Reshaping a minibinder for a YokE-like PH domain

An isoleucine flanked by a methionine and a leucine forms a strikingly greasy stretch of loop on the target, a YokE-like PH domain-containing protein from Pseudomonadota. Nearby strands and loops offer a mix of polar and nonpolar side chains to a 78-residue helical minibinder. All structures and outcomes here are computed predictions, untested by experiment.

Target sequence: MFDFKNASKEELEREYKRIAKECGDDTFFTKKELNHLPSALMEMEQVIAFSSGLMDNNTWLIVLTDRRILFLDKGMFFGLKQTAIPINKVNAVSGKTGMILGAIEISDGHATRKIKNVPKATVLHFVNKVQETIPPFHSEVQHLM

Starting binder: SPKEQITELLKENIDNPEMFAHVAKNILKEGHLETIIAFMKANKENGEKAAKILKELLKKVEDPLIKKDIEMALKATS

Structure prediction before any mutation:
Amino acid sequence: MFDFKNASKEELEREYKRIAKECGDDTFFTKKELNHLPSALMEMEQVIAFSSGLMDNNTWLIVLTDRRILFLDKGMFFGLKQTAIPINKVNAVSGKTGMILGAIEISDGHATRKIKNVPKATVLHFVNKVQETIPPFHSEVQHLM
Amino acid sequence: SPKEQITELLKENIDNPEMFAHVAKNILKEGHLETIIAFMKANKENGEKAAKILKELLKKVEDPLIKKDIEMALKATS
Repeated sequence: MFDFKNASKEELEREYKRIAKECGDDTFFTKKELNHLPSALMEMEQVIAFSSGLMDNNTWLIVLTDRRILFLDKGMFFGLKQTAIPINKVNAVSGKTGMILGAIEISDGHATRKIKNVPKATVLHFVNKVQETIPPFHSEVQHLM
Repeated sequence: SPKEQITELLKENIDNPEMFAHVAKNILKEGHLETIIAFMKANKENGEKAAKILKELLKKVEDPLIKKDIEMALKATS
């Protein structure tokens, strides 16, 4: 378990590179963007995977943690917009790959978010990591079992 | 066709510098340098916009093969 919130800049950069290598080498992020991420995390929240793409005509950094999926706006004013889906509210996740780029869809109880122009190599890894992180069942299903 | 799909991706994103850089980098990773060069030569305004974006991308990219491809595209269209 890594202390993302309190780690040194050098420790963060090494951990982010390790995660990025597992995700298929997403060099879309800058050091400034990744150094900002700890301020958005909860105490001891664990970053698991990264991806990125186009959603609602904006470029987003997409971060899977052990608590949620974070969307960080990469536009000219990085950090102006962020939103999250708690991991226990994720109903479905899917991905598809094209020749150059792919797409990811994430559904919660309210809406479906479609992210396109996703780096091809990150699609299946990110989707698989989301599926591994989703709780095994909802409280409603627990009551029925 | 691959060339037509890639050209459309470039056209769709030319006015979004950050997404164009992202798309172009991934096109280069898949070995389609010549299609980027052709896109830049086909239209002077798009070529100038793309060159500006690629110069900034060159500063960020760490992969030496991608750096070489960007340098080749800029040289071929200067």

At the start, binder Pro2, Ile6 and Leu9 in helix 1 cover the target's greasy loop of Met99, Ile100 and Leu101. From helix 2, Met19 lies across the target's strands, His22 hydrogen bonds to the backbone of target Asn117, and Glu30 forms a salt bridge with target Lys120. Each trial is compared with the parent sequence, the best design so far.

The first trial puts leucine in place of Ile27 in binder helix 2, and the modelled interaction gets weaker. Leucine rests against target Ile100, which isoleucine only grazed, but binder Ile6 loses its hold on that residue. The new contact may come at the expense of the old one.

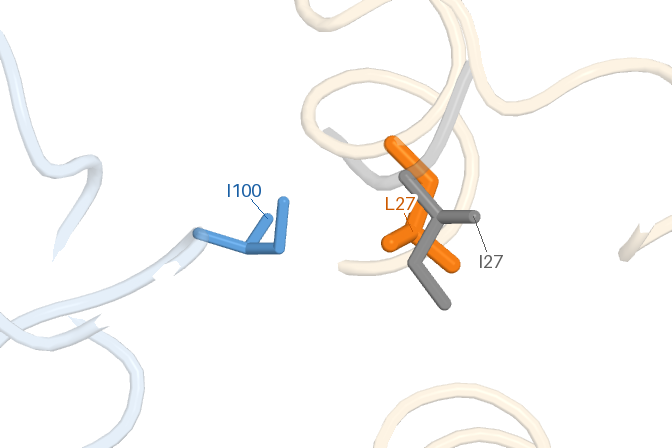
Leucine in place of Ile27 beside target Ile100, with the old side chain gray, the new one orange and the target blue. In every panel, a dashed line is a polar contact in that particular model; some don't hold up in repeat predictions, and the text doesn't count them.

Next, the binder takes arginine in place of Leu9, histidine in place of Asn26 and glutamine in place of Lys29. The result is far inferior by the score. No reliable binding arrangement emerges, so the new contacts are unknown. Leu9 lay against target Ile100 and Leu101, where a charge is plausibly unwelcome, but the three substitutions cannot be separated.

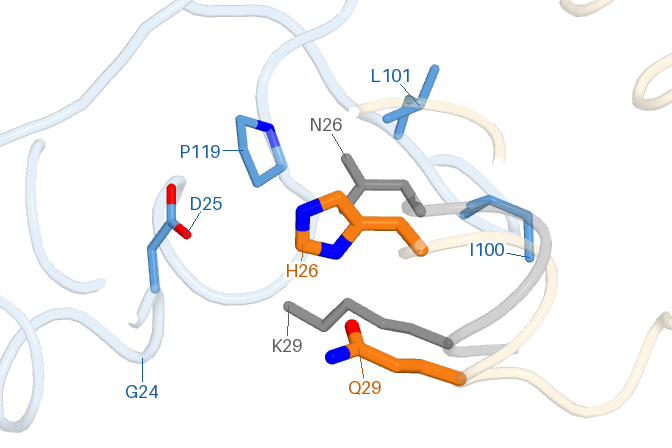
Histidine in place of Asn26 and glutamine in place of Lys29, near target Asp25, Ile100 and Leu101.

Isoleucine in place of Glu18, valine in place of His22 and tryptophan in place of Glu30, all in binder helix 2, are expected to reduce affinity sharply. The binder's placement is again uncertain. Valine's side chain cannot reproduce histidine's hydrogen bond to target Asn117, and tryptophan brings a bulky ring to the neighborhood of target Ile100; either could contribute.

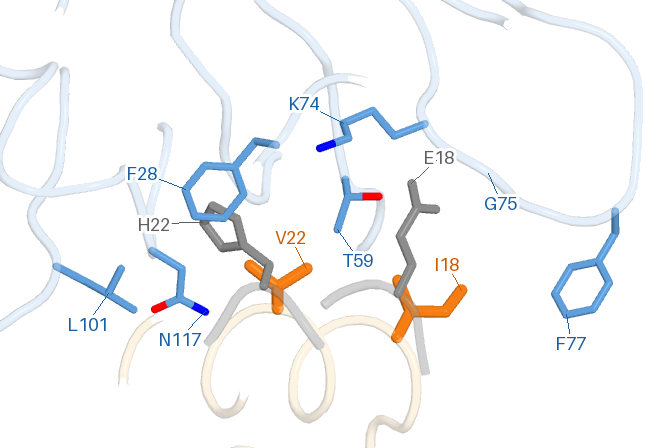
Valine in place of His22 and isoleucine in place of Glu18, with target Phe28, Thr59, Lys74 and Asn117.

With glutamine in place of Glu18, lysine in place of Met19 and arginine in place of Lys29, the binder is predicted to form a less stable complex. Its position cannot be trusted. One suspect is the charge at position 19, where methionine covered target Gly53, Leu54, Thr59 and Asn117.

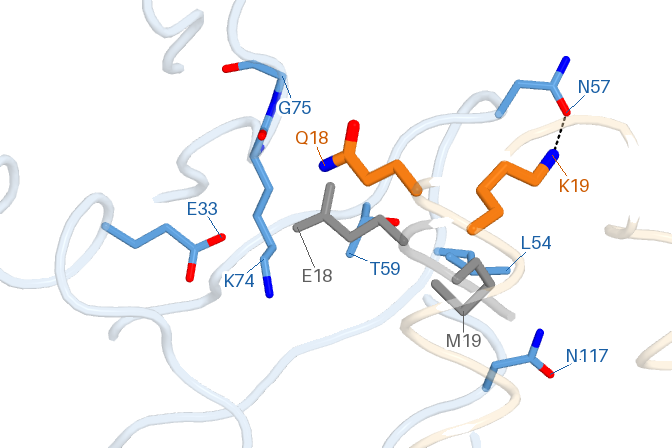
Lysine in place of Met19 and glutamine in place of Glu18, near target Leu54, Thr59 and Asn117.

Another trial combines methionine in place of Gln5, tyrosine in place of Ile6 and tyrosine in place of Asn26. The modelled interaction gets much weaker. Binder Ile6 and Asn26 both met the target's greasy loop, and two large rings may crowd it, though no dependable structure confirms this.

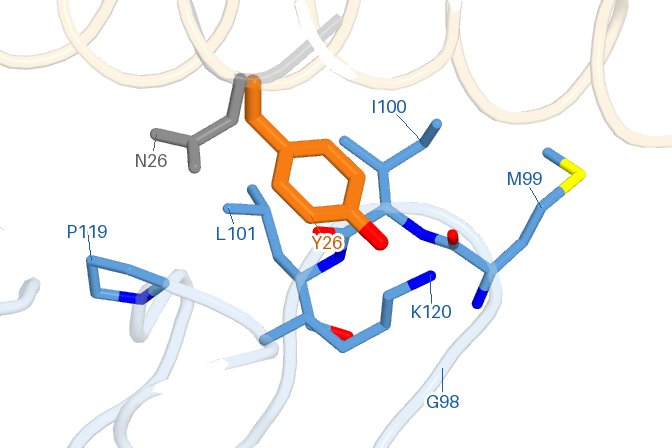
Tyrosine in place of Asn26, laid onto the earlier design's pose beside target Ile100, Leu101 and Pro119.

Threonine in place of Lys25, in binder helix 2, is expected to enhance affinity. Lysine brushed target Thr27 and Phe28, and threonine brushes only Phe28, so the gains lie elsewhere. Binder His22 moves from target Phe28 to Phe29, binder Leu57 meets Phe28, and binder Lys29 forms a salt bridge with target Asp26. The shorter side chain may let this loop settle closer. This design becomes the parent sequence.

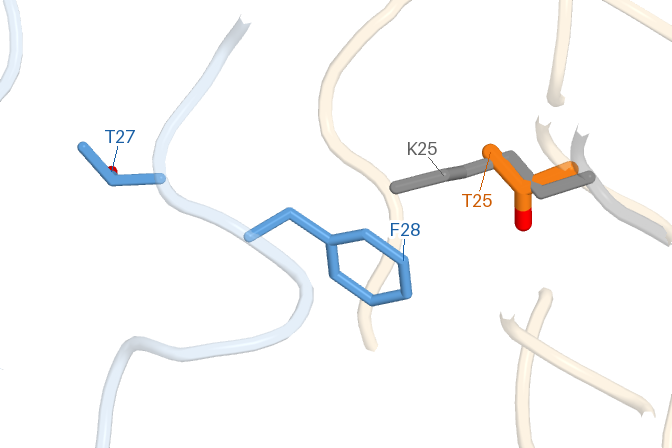
Threonine in place of Lys25, beside target Thr27 and Phe28.

Glutamine in place of Met19, valine in place of His22 and arginine in place of Glu62 are together inferior by the score. Binder Gln19 hydrogen bonds to target Thr59 and Asn117, but Val22 loses the bond to the Asn117 backbone and hardly reaches target Pro119. In a binder loop, Arg62 turns a salt bridge with target Lys17 into a meeting of like charges. The new hydrogen bonds apparently do not repay these losses.

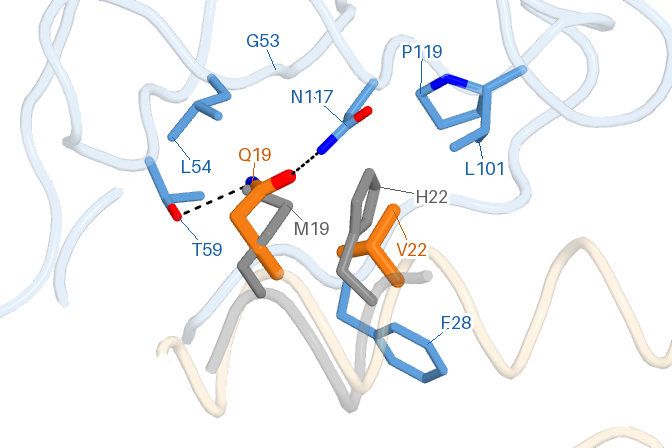
Glutamine in place of Met19 and valine in place of His22, with target Leu54, Thr59, Asn117 and Pro119.

Alanine in place of Pro2, at the start of binder helix 1, is predicted to destabilize the complex greatly. Alanine still touches target Met99, yet the contacts with target Asp26, Phe28 and Phe29 that arrived with Thr25 disappear. A smaller side chain may seat the binder differently, but the local contact does not explain so large an effect.

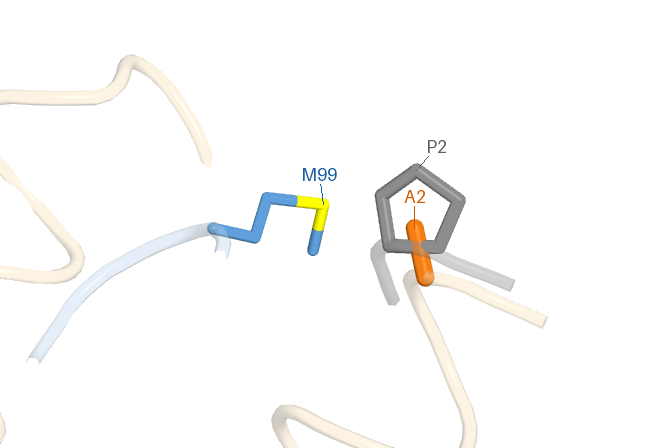
Alanine in place of Pro2, beside target Met99.

When the binder carries histidine in place of Gln5, methionine in place of Asn26 and tryptophan in place of Glu62, the modelled interaction gets far weaker. His5 gains contact with target Met99, and Met26 keeps asparagine's contacts with target Leu101 and Pro119. However, Trp62 gives up the salt bridge to target Lys17, and binder His22 and Leu57 leave target Phe29 and Phe28, respectively. No single cause stands out.

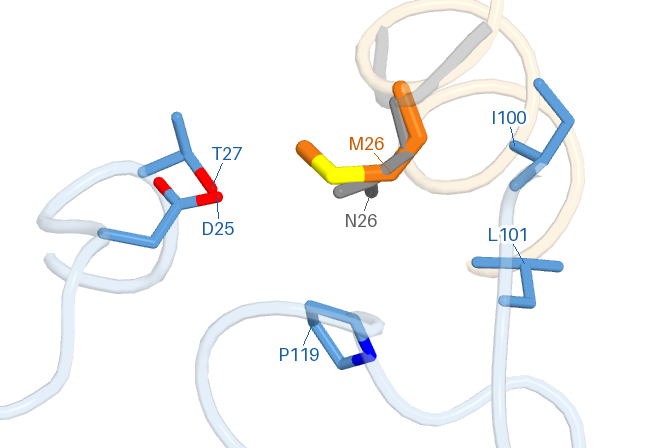
Methionine in place of Asn26, with target Asp25, Thr27, Leu101 and Pro119.

Leucine in place of Glu30 is expected to reduce affinity substantially. It stays against target Ile100 but cannot pair with target Lys120. Meanwhile, binder Ile6 slips off target Met99 and binder Ile27 off Ile100, while contacts around target Phe28 rearrange. A branched hydrophobic group here may disturb its neighbors, so the missing salt bridge need not be the cause.

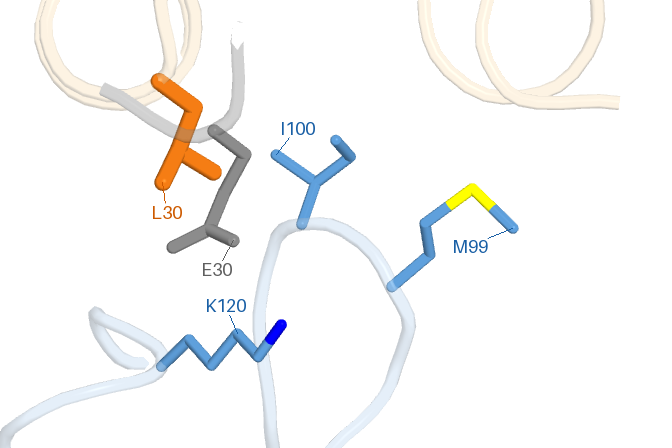
Leucine in place of Glu30, near target Met99, Ile100 and Lys120.

The next trial has leucine in place of Gln5, histidine in place of Asn13 and aspartate in place of Glu18, and it is inferior by the score. The binder shifts: position 18 leaves target Phe29 and Thr59 for Leu101, Pro119 and Lys120, while Leu5 reaches target Phe28 and His13 bonds to target Asp26. Binder Ile6 and Leu9 lose target Met99 and Ile100, respectively, which probably offsets the new contacts.

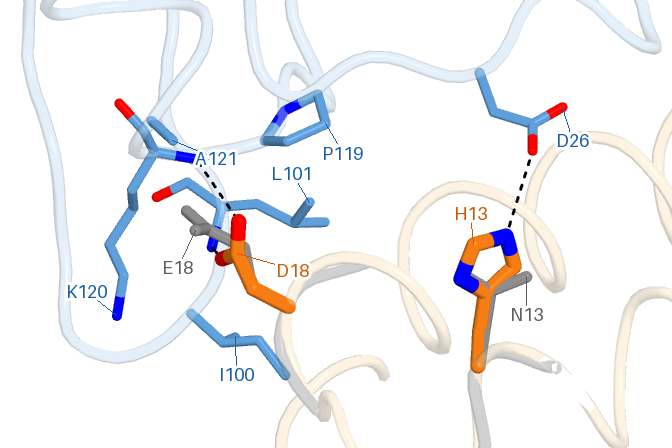
Aspartate in place of Glu18 and histidine in place of Asn13, with the old binder laid onto the new pose near target Asp26, Leu101 and Lys120.

Isoleucine in place of Leu9, asparagine in place of Val23 and arginine in place of Glu30 are predicted to destabilize the complex severely. No credible arrangement is found. Binder position 23 turns polar where it touched target Leu101, and Arg30 would bring a positive charge toward target Lys120, both plausible liabilities.

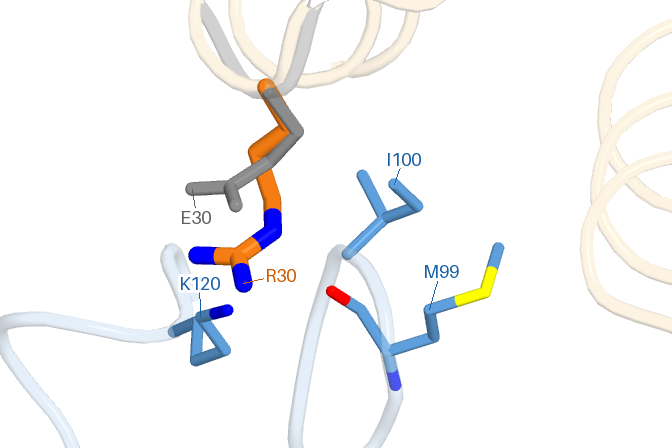
Arginine in place of Glu30, laid onto the earlier design's pose near target Ile100 and Lys120.

Glutamine in place of His22, glutamine in place of Asn26 and valine in place of Ile36 make the modelled interaction much stronger. Binder Gln22 keeps the Asn117 backbone bond and the Pro119 contact, and adds a hydrogen bond to target Ser52. Gln26, longer than asparagine, bonds to target Asp25 and Thr27 while still lying against Leu101 and Pro119. Val36, in helix 3, makes no lasting target contact.

Binder Val23 and Thr25 also gain contacts, although Leu9 and Ile27 lose target Ile100 and Lys29 loses target Asp26. The glutamines are the likeliest source of the gain, since flexible amides can join polar partners while covering nonpolar surface, but neither is tested alone. All three substitutions enter the parent sequence.

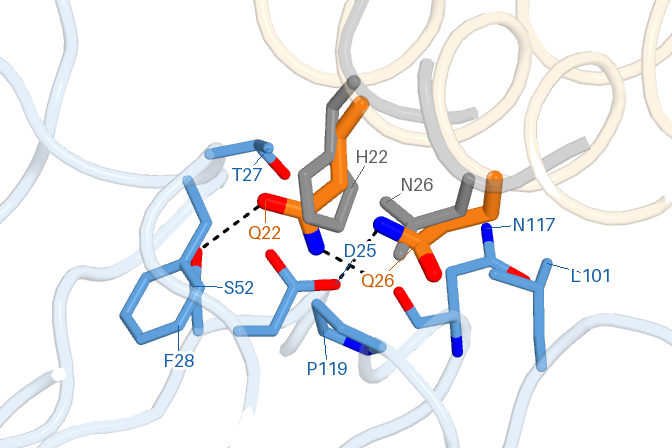
Glutamines in place of His22 and Asn26, with target Asp25, Thr27, Ser52 and Asn117.

Serine in place of Glu30, arginine in place of Ala51 and valine in place of Thr77 prove superior by the score. Binder Ser30 only skims target Ile100 and has no salt bridge to Lys120, showing that this design can do without it. Arg51 and Val77, in helices 4 and 5, have no persistent target contact. The contacts do not explain the gain, and all three are carried forward.

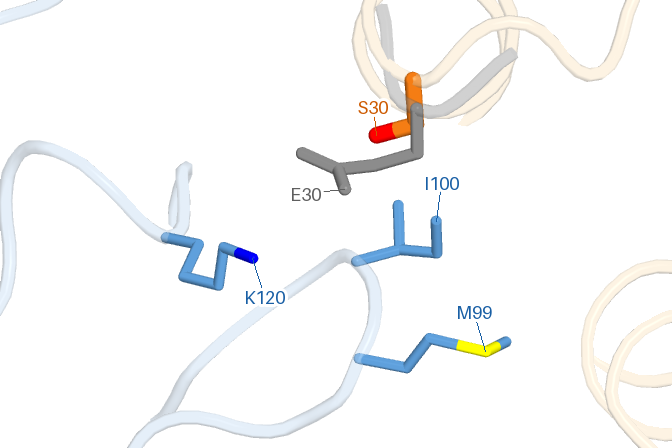
Serine in place of Glu30, near target Met99, Ile100 and Lys120.

Valine in place of Pro2 leaves predicted affinity about the same. It touches target Met99 as proline does, though binder Ile6 loses that contact. Valine is closer to proline in size than alanine is, suggesting that bulk matters more than the ring. The parent sequence keeps proline.

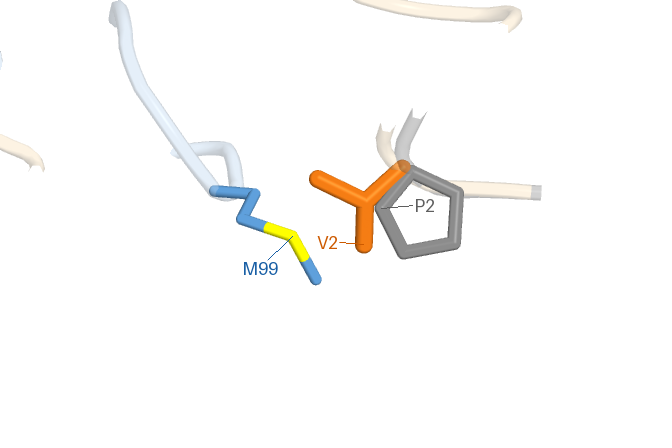
Valine in place of Pro2, beside target Met99.

With isoleucine in place of Leu9, proline in place of Glu18 and isoleucine in place of Met19, the modelled interaction weakens greatly. Binder Ile9 retains target Leu101, but Ile19 keeps only Leu54 from methionine's broad footprint. Pro18 loses the salt bridge to target Lys74 and may also distort helix 2.

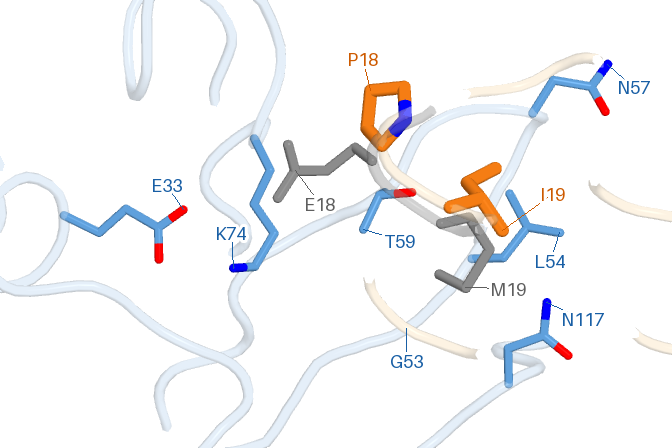
Isoleucine in place of Met19 and proline in place of Glu18, with target Leu54, Thr59, Lys74 and Asn117.

Leucine in place of Glu18 is essentially level by the score. It preserves contact with target Thr59 and Lys74, while removing both the attraction to Lys74 and the like charge near target Glu33. These effects may cancel, and glutamate stays.

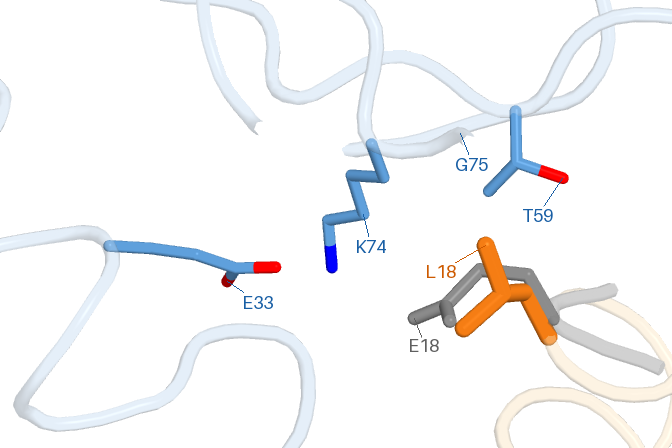
Leucine in place of Glu18, with target Glu33, Thr59 and Lys74.

The best design overall carries Gln22, Thr25, Gln26, Ser30, Val36, Arg51 and Val77. It is far superior to the start by the score, and its interface is predicted with confidence.

Final binder: SPKEQITELLKENIDNPEMFAQVATQILKSGHLETVIAFMKANKENGEKARKILKELLKKVEDPLIKKDIEMALKAVS

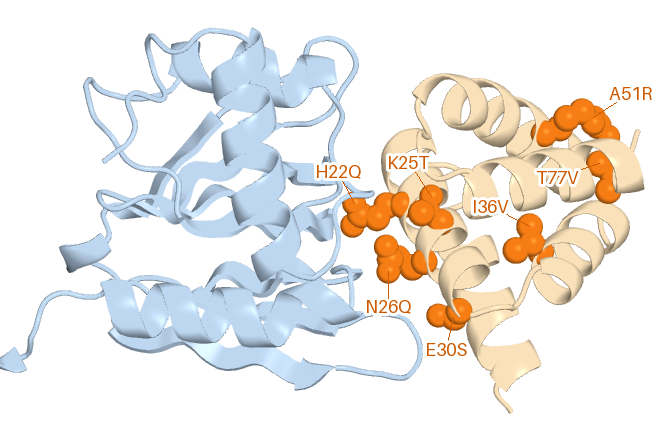
The final complex, with the target pale blue, the binder pale orange and side chains that differ from the start as orange spheres.

For this target, the predictions favor nonpolar cover of Met99, Ile100 and Leu101, supplied by binder Pro2 (or valine), Ile6, Leu9 and Val23. They favor a long, flexible methionine at binder position 19 across the target's strands, although its replacements are tested only in combinations. Glutamines at binder positions 22 and 26 suit the polar groups of target Ser52, Asn117, Asp25 and Thr27, with a short threonine at binder position 25. Position 18 accepts glutamate or leucine, and position 30 accepts serine.

The predictions argue against alanine at binder position 2 and leucine at 27 or 30. Less certainly, they disfavor valine at 22, proline at 18, large rings against the greasy loop, and positive charges at 9, 19, 30 or 62.